# Substitutions in a minibinder for an HPt domain-containing protein

The target is an HPt domain-containing protein from Oxalobacteraceae.

Target sequence: MATLIDPDFRARLRALNDKYAAGVPALMQTIAQAQARCDGEGPRLEPLTELHRALHAVAGSAATFGFAALGQECRRIEQLVRVLLNEPGPVLTEWPVLSAQVGALLRWAERDAAATHFTA

Starting binder sequence: SDDAEEEFFRELFEEAFEKGKELIRALRNAPGSTDPEEKEEARRLLRRFRRYKAFFVRFMKSREADAESRAIDELVEEYFEAIIEALEKLAQ

This is the structural model for those sequences.
Amino acid sequence: MATLIDPDFRARLRALNDKYAAGVPALMQTIAQAQARCDGEGPRLEPLTELHRALHAVAGSAATFGFAALGQECRRIEQLVRVLLNEPGPVLTEWPVLSAQVGALLRWAERDAAATHFTA
Amino acid sequence: SDDAEEEFFRELFEEAFEKGKELIRALRNAPGSTDPEEKEEARRLLRRFRRYKAFFVRFMKSREADAESRAIDELVEEYFEAIIEALEKLAQ
Repeated sequence: MATLIDPDFRARLRALNDKYAAGVPALMQTIAQAQARCDGEGPRLEPLTELHRALHAVAGSAATFGFAALGQECRRIEQLVRVLLNEPGPVLTEWPVLSAQVGALLRWAERDAAATHFTA
Repeated sequence: SDDAEEEFFRELFEEAFEKGKELIRALRNAPGSTDPEEKEEARRLLRRFRRYKAFFVRFMKSREADAESRAIDELVEEYFEAIIEALEKLAQ
């Protein structure tokens, strides 16, 4: 059977996935804190860089641990943040729309970050 | 963000995800299989995963990271260790 492998190996990967899952709320809190800084202080270089870093950490890891939809949406938003970091002239006009997308991500993740599809 | 960090993560995680699927296929047979083709496939994957882990560990040690990023880095390293150990068993 294609999935009959060393039970120790499967158990080790499951335990690592569970450890990642336990850390997802803290990852989301870091994103929320960076968003709040961008909202309160304005989307200036430092808070926007913090947001990018927080999204990047999830985007780069989530699929490995079974959170592919979370990782995919974080990557999508991360790319939008990068555009603002590279072209900061329109940042004040574009940030409210981007902030709403971060909010949608956070609300979705609070419901079920492990869901197979992102739904705003 | 650092272009080198971004490139490393993209390559590492995409490669690791695809090689994880290959590992699952390579481990289809029970541990202790004597199939030479499976052993050779396991050896090829093992060399690849050892190289990726080495790059990841150097990256992890060379960067400034907050506590959450360090915790993720440790889990990714443990993930590579688990895959490498499974491949070592197949390659024997």

Binding was never measured; every structure and effect described here is a computational prediction.

## 1. L23Y/L27Y/E64M

Each mutant is built on the template, the best design so far. In the starting binder, Leu23 and Leu27 of helix 1 and the loop residue Glu64 make no lasting target contact. The predicted grip of the L23Y/L27Y/E64M mutant loosens sharply, and no reliable binding mode emerges. The bulky tyrosines may disturb the binder's own packing.

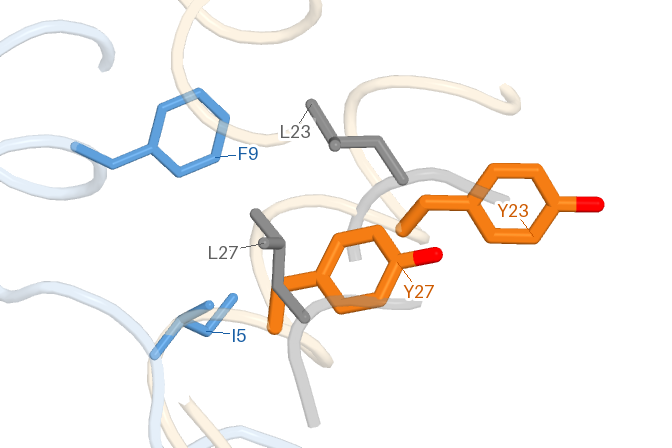
L23Y/L27Y laid onto the template's pose near target Ile5 and Phe9, with old side chains gray, new ones orange and target residues blue. Throughout, dashed lines are the polar contacts of just the one model drawn; the text follows the consensus of the predictions, so the two can differ.

## 2. L27I/E81W

Binder Leu27 lies off the interface, and Glu81 in helix 3 only grazes target Arg12. Once L27I/E81W is made, the modelled interaction is severely undermined. The binder's placement becomes uncertain, and the contacts offer no explanation.

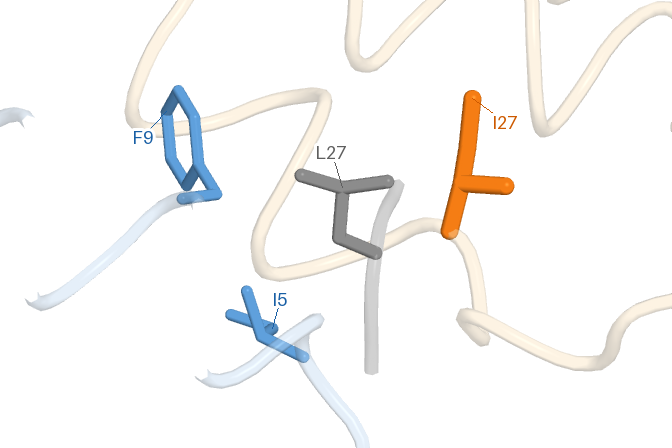
L27I near target Ile5 and Phe9.

## 3. E14A/I24A

Glu14 and Ile24, both in binder helix 1, lack stable target contacts. Against the target, the E14A/I24A form is predicted to perform worse than the template. The binder shifts, bringing Ala24 against target Phe9 while Ala14 stays unengaged. A new contact need not mean a better complex.

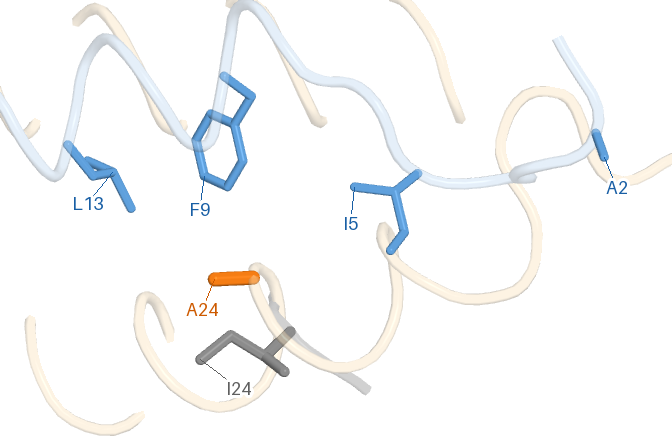
I24A with target Ala2, Ile5, Phe9 and Leu13.

## 4. R25E/E68D/A91L

Binder Glu68 in helix 3 rests against target Leu27, whereas Arg25 and Ala91 have no regular partner. The computed grip of R25E/E68D/A91L loosens greatly, leaving no dependable pose. Aspartate's shorter reach could weaken the contact with target Leu27, but no substitution is tested alone.

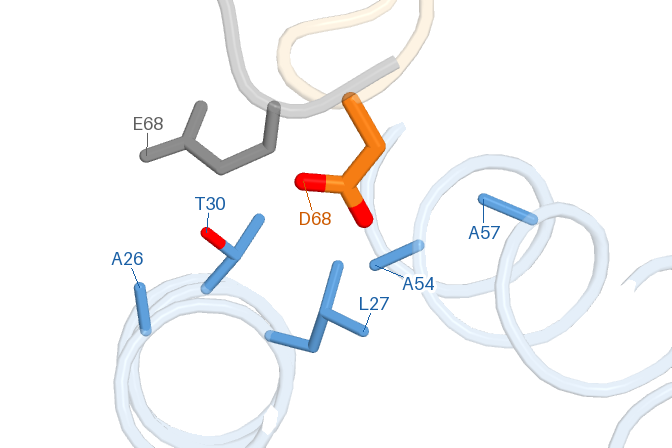
E68D laid onto the template's pose, with target Leu27, Thr30 and Ala57.

## 5. S69Y/E85Y

In binder helix 3, Ser69 brushes target Ala57 and Glu85 forms a salt bridge with target Arg12. With S69Y/E85Y, the predicted interaction is badly undermined, and the complex has no well-defined arrangement. Tyrosine cannot supply the charge for that bridge and may be too large at position 69.

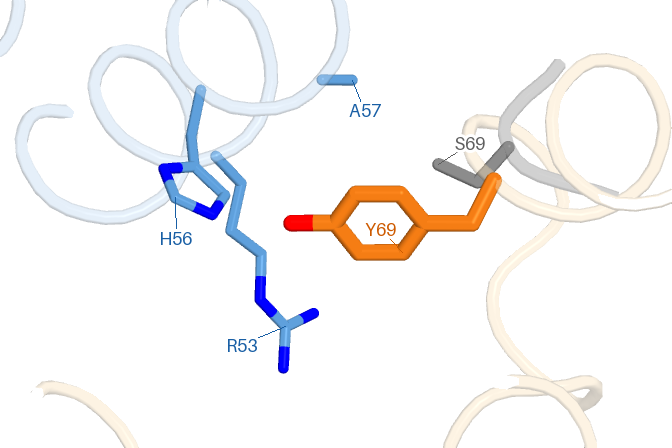
S69Y with target Arg53, His56 and Ala57.

## 6. D2R/S69E

Binder Asp2, at the start of helix 1, has no target partner, and Ser69 only skims target Ala57. The D2R/S69E form is predicted to perform better than the template and replaces it.

Glu69 lies against target Arg53 and forms a salt bridge with it. The backbone of binder Glu64 also hydrogen-bonds to that arginine, while binder Arg10 meets target Arg75 despite their like charges. Since Arg2 stays unengaged, the new charge pair is the likelier cause, though it is not isolated.

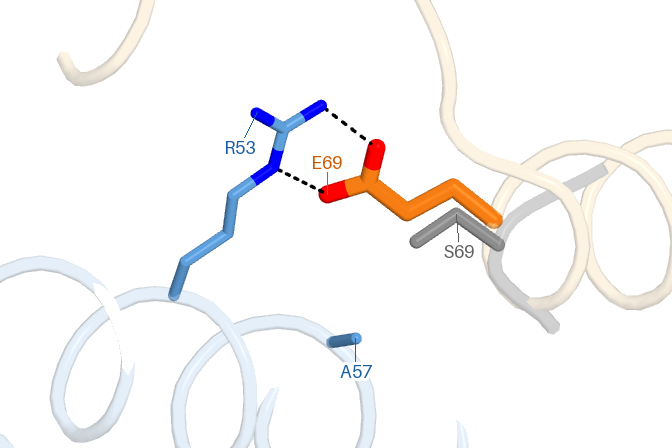
S69E with target Arg53 and Ala57.

## 7. E6D/I83R

Binder Glu6 in helix 1 leans on and hydrogen-bonds to target His56, and Ile83 in helix 3 contacts target Phe9. The modelled grip of E6D/I83R loosens drastically, with no trustworthy pose. Aspartate may fall short of the histidine, and arginine brings charge into a nonpolar contact; either could be responsible.

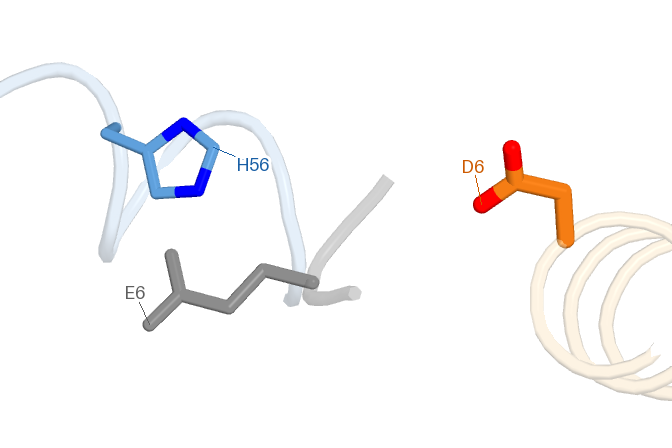
E6D laid onto the template's pose beside target His56.

## 8. Y79L/A82V

In binder helix 3, Tyr79 touches target Leu13, Leu16, Thr64 and Phe65, and Ala82 touches target Phe9 and Arg12. Once Y79L/A82V is made, the predicted interaction is strengthened, and this mutant becomes the template.

Leu79 retains target Leu16 and Phe65, and Val82 keeps the alanine's partners. Binder Glu78 gains a salt bridge to target Lys19, although binder Glu6 and Arg10 lose their packing against target His56 and Arg75, respectively. Trimming one side chain while enlarging its neighbor may seat the helix better on this hydrophobic surface.

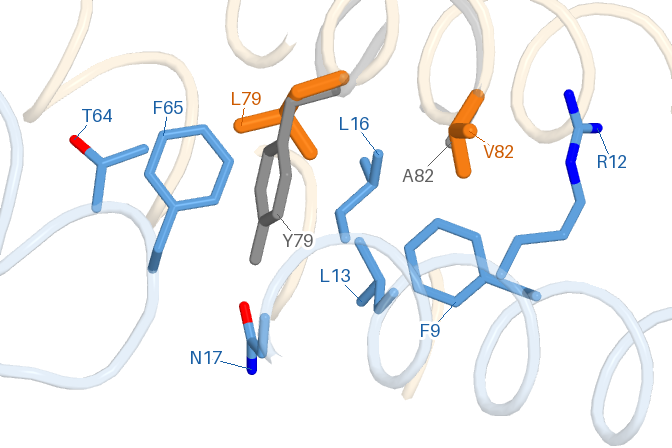
Y79L/A82V with target Phe9, Arg12, Leu13, Leu16 and Phe65.

## 9. E14F/E68F/A86L

Binder Glu14 grazes target Ala63 and Thr64, Glu68 contacts target Leu27, and Ala86 contacts target Phe9. The E14F/E68F/A86L form performs worse than the template in the prediction. Phe14 now lies against both its partners, Phe68 and Leu86 keep theirs, and binder Lys89 gains a salt bridge to target Asp6. These contacts do not explain the decline.

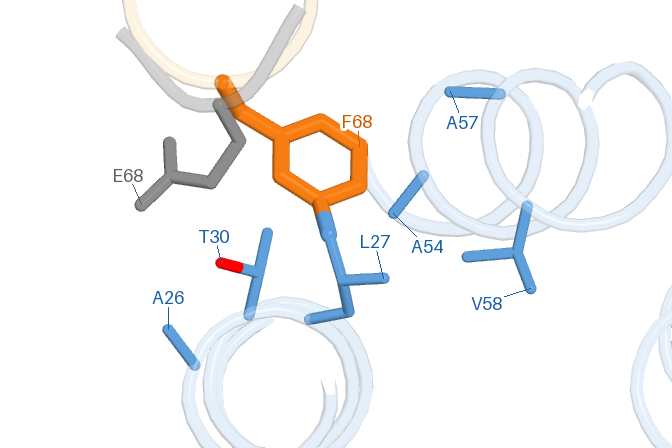
E68F with target Ala26, Leu27, Thr30 and Ala57.

## 10. R10S/E69D/V82A

Binder Arg10 rests on target Gly60, Glu69 pairs with target Arg53, and Val82 contacts target Phe9 and Arg12. The predicted grip of R10S/E69D/V82A loosens.

Ser10 only brushes target Gly60 and Arg75. Ala82 keeps the valine's partners, and binder Glu68 gains target Thr30. Asp69 merely grazes target Ala57, and the salt bridges from binder positions 66 and 69 to target Arg53 both vanish. Reach probably matters as well as charge, although all three side chains shrink together.

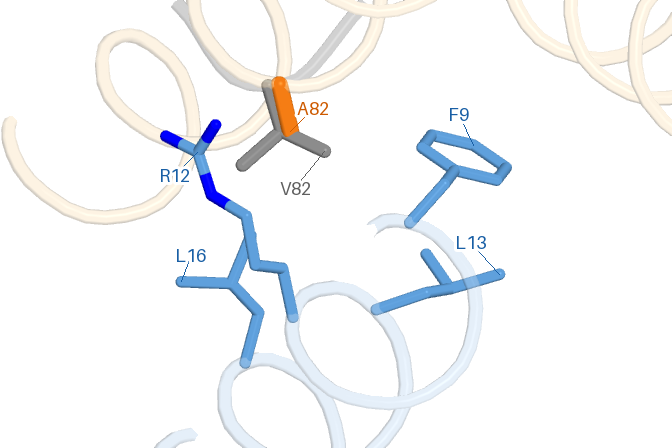
V82A with target Phe9, Arg12, Leu13 and Leu16.

## 11. R25E/E68D

Binder Arg25 now skims target Leu13, and Glu68 contacts target Leu27. Once R25E/E68D is made, the modelled interaction stays about as in the template, which is retained.

Glu25 forms a salt bridge with target Arg10, while Asp68 keeps target Leu27 and hydrogen-bonds to target Thr30, without net benefit. The collapse of mutant 4 therefore seems to depend on A91L or on the earlier template.

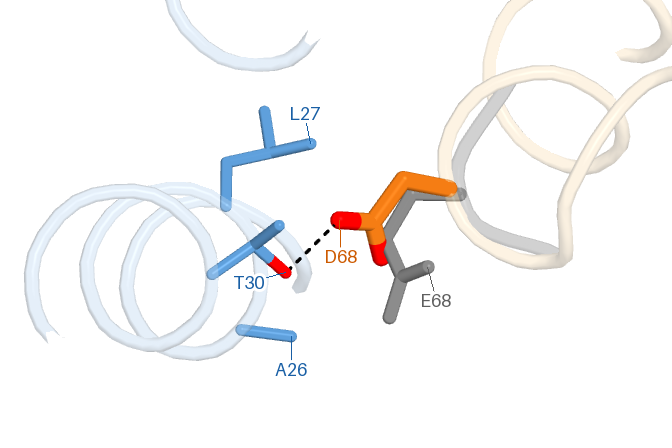
E68D with target Ala26, Leu27 and Thr30.

## 12. F17A/I72S

Binder Phe17 in helix 1 lies against target Thr64, and Ile72 in helix 3 against target Ala57 and Ser61. The F17A/I72S form is predicted to perform far worse than the template.

Ala17 loses contact, and Ser72 only grazes target Tyr20 and Ser61. Binder Glu7, Glu11 and Lys89 gain contacts with target His56, Arg75 and Asp6, respectively, but these apparently cannot replace the lost nonpolar bulk.

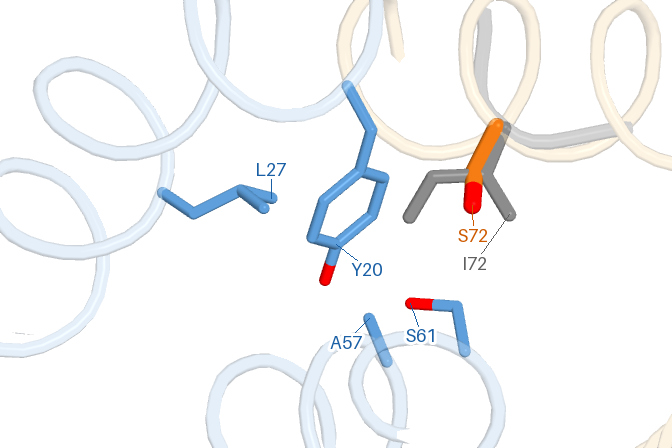
I72S with target Tyr20, Leu27, Ala57 and Ser61.

## 13. V76M/E78V

In binder helix 3, Val76 contacts target Phe65, while Glu78 lies along target Leu16 and pairs with target Lys19. The computed grip of V76M/E78V loosens.

The new residues keep the nonpolar partners, but the lysine bridge disappears and the binder shifts. Binder Glu68 gains target Ala26, while binder Glu7, Lys21 and Asp66 lose target Arg75, Leu13 and Arg53, respectively. Either the missing charge or the longer methionine could cause the movement.

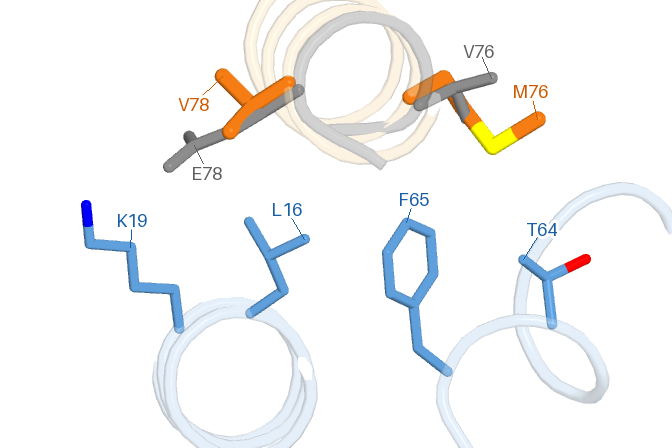
V76M/E78V with target Leu16, Lys19, Thr64 and Phe65.

## 14. I24V/R28I/N29A

In binder helix 1, Ile24 now contacts target Phe9, Arg28 contacts target Asp6, and Asn29 has no partner. With I24V/R28I/N29A, the predicted interaction is essentially preserved, and the template stands. Val24 keeps its partner, Ile28 spreads across target Ile5, Asp6 and Phe9, and Ala29 remains free. This edge of the interface seems tolerant.

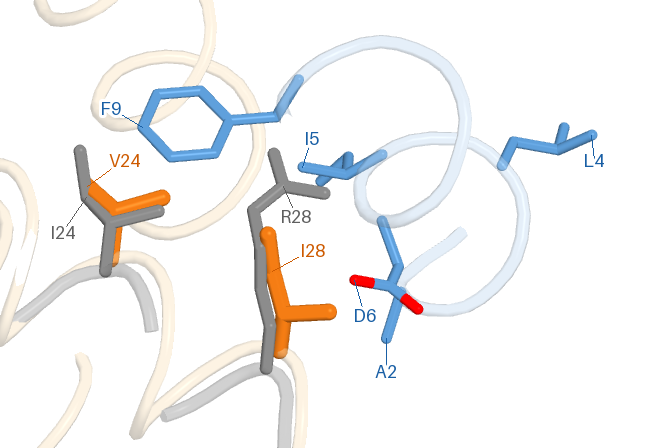
I24V/R28I with target Ile5, Asp6 and Phe9.

## 15. E14R/R25E/A91L

Binder Glu14 brushes target Ala63 and Thr64, Arg25 grazes target Leu13, and Ala91 is off the interface. The E14R/R25E/A91L form is predicted to perform better than the template and takes its place.

Arg14 lies against target Ala63 and Thr64, while Glu25 and Leu91 make no lasting contact. Binder Arg28 gains a hydrogen bond to the backbone of target Asp6, and binder Asp66 loses its bridge to target Arg53. Arginine's long, flexible chain may suit this surface, but Phe14 reached the same residues in a poorer mutant, so the credit is uncertain.

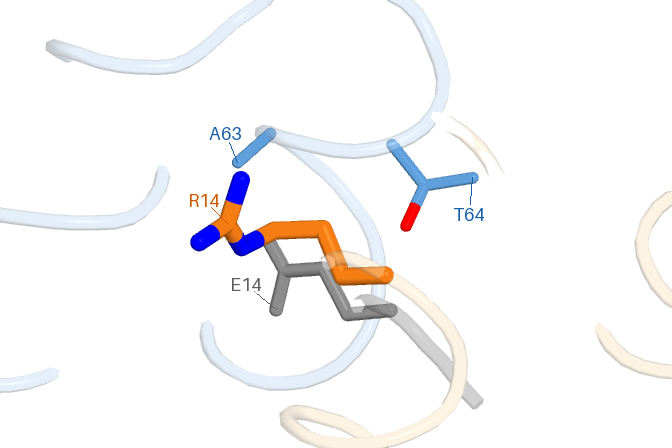
E14R with target Ala63 and Thr64.

## 16. E18A/K21I/R28F

In binder helix 1, Glu18 has no partner and Lys21 contacts target Leu13. Arg28 covers target Ile5, Asp6 and Phe9 and hydrogen-bonds to the Asp6 backbone. The predicted grip of E18A/K21I/R28F neither tightens nor loosens appreciably, so the template is kept.

Ala18 stays free, Ile21 reaches target Phe9 and Leu13, and Phe28 touches target Leu4 and Asp6. The hydrogen bond is lost, as is binder Ile83's contact with target Phe9. Gains and losses plausibly cancel.

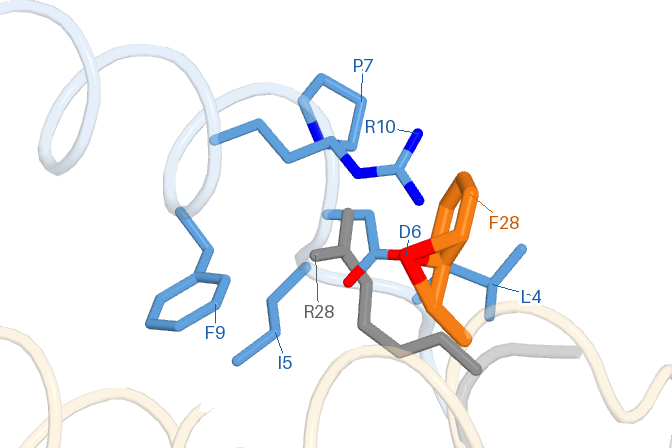
R28F with target Leu4, Ile5, Asp6 and Phe9.

## The final design

The best design is mutant 15, which carries D2R/E14R/R25E/S69E/Y79L/A82V/A91L. It is predicted to bind far better than the starting binder, with a confidently modelled interface.

Final binder sequence: SRDAEEEFFRELFREAFEKGKELIEALRNAPGSTDPEEKEEARRLLRRFRRYKAFFVRFMKSREADAEERAIDELVEELFEVIIEALEKLLQ

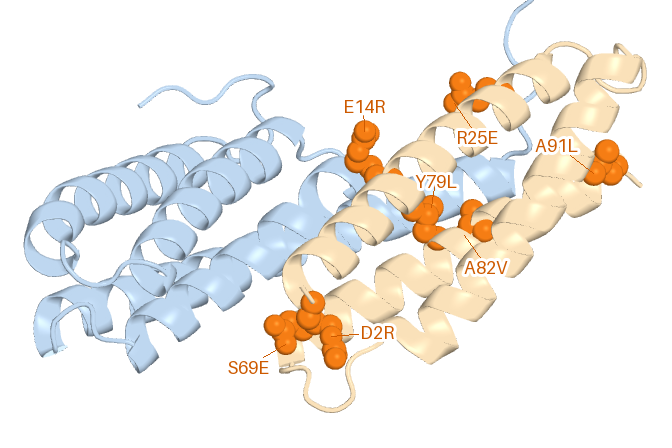
The final complex, with the target pale blue, the binder pale orange and side chains that differ from the start as orange spheres.

## What the target asks of a binder

The predictions favor a nonpolar face of moderately sized side chains on binder helix 3. Ile72 covers target Leu27, Ala57 and Ser61; Leu75, Val76 and Leu79 gather around target Phe65; and Val82, Ile83 and Ala86 meet target Phe9. From binder helix 1, Arg14 and Phe17 lie over target Thr64, and Arg10 over target Gly60.

Around this face, the models favor long acidic side chains. Binder Glu69, Glu78 and Glu85 pair with target Arg53, Lys19 and Arg12, respectively. Binder Glu7 pairs with target Arg75 and Arg82, and Glu6 hydrogen-bonds to target His56. Binder Lys89 supplies the opposite charge for target Asp6 and Asp8.

Since substitutions were always combined, the cautions are inferences. The predictions disfavor shortening or neutralizing the glutamates at binder positions 6, 69, 78 and 85, stripping bulk from 17 and 72, and placing charge at 83. Binder positions 21 and 28 appear to accept hydrophobic replacements, but extra hydrophobic contact alone brings no dependable predicted gain.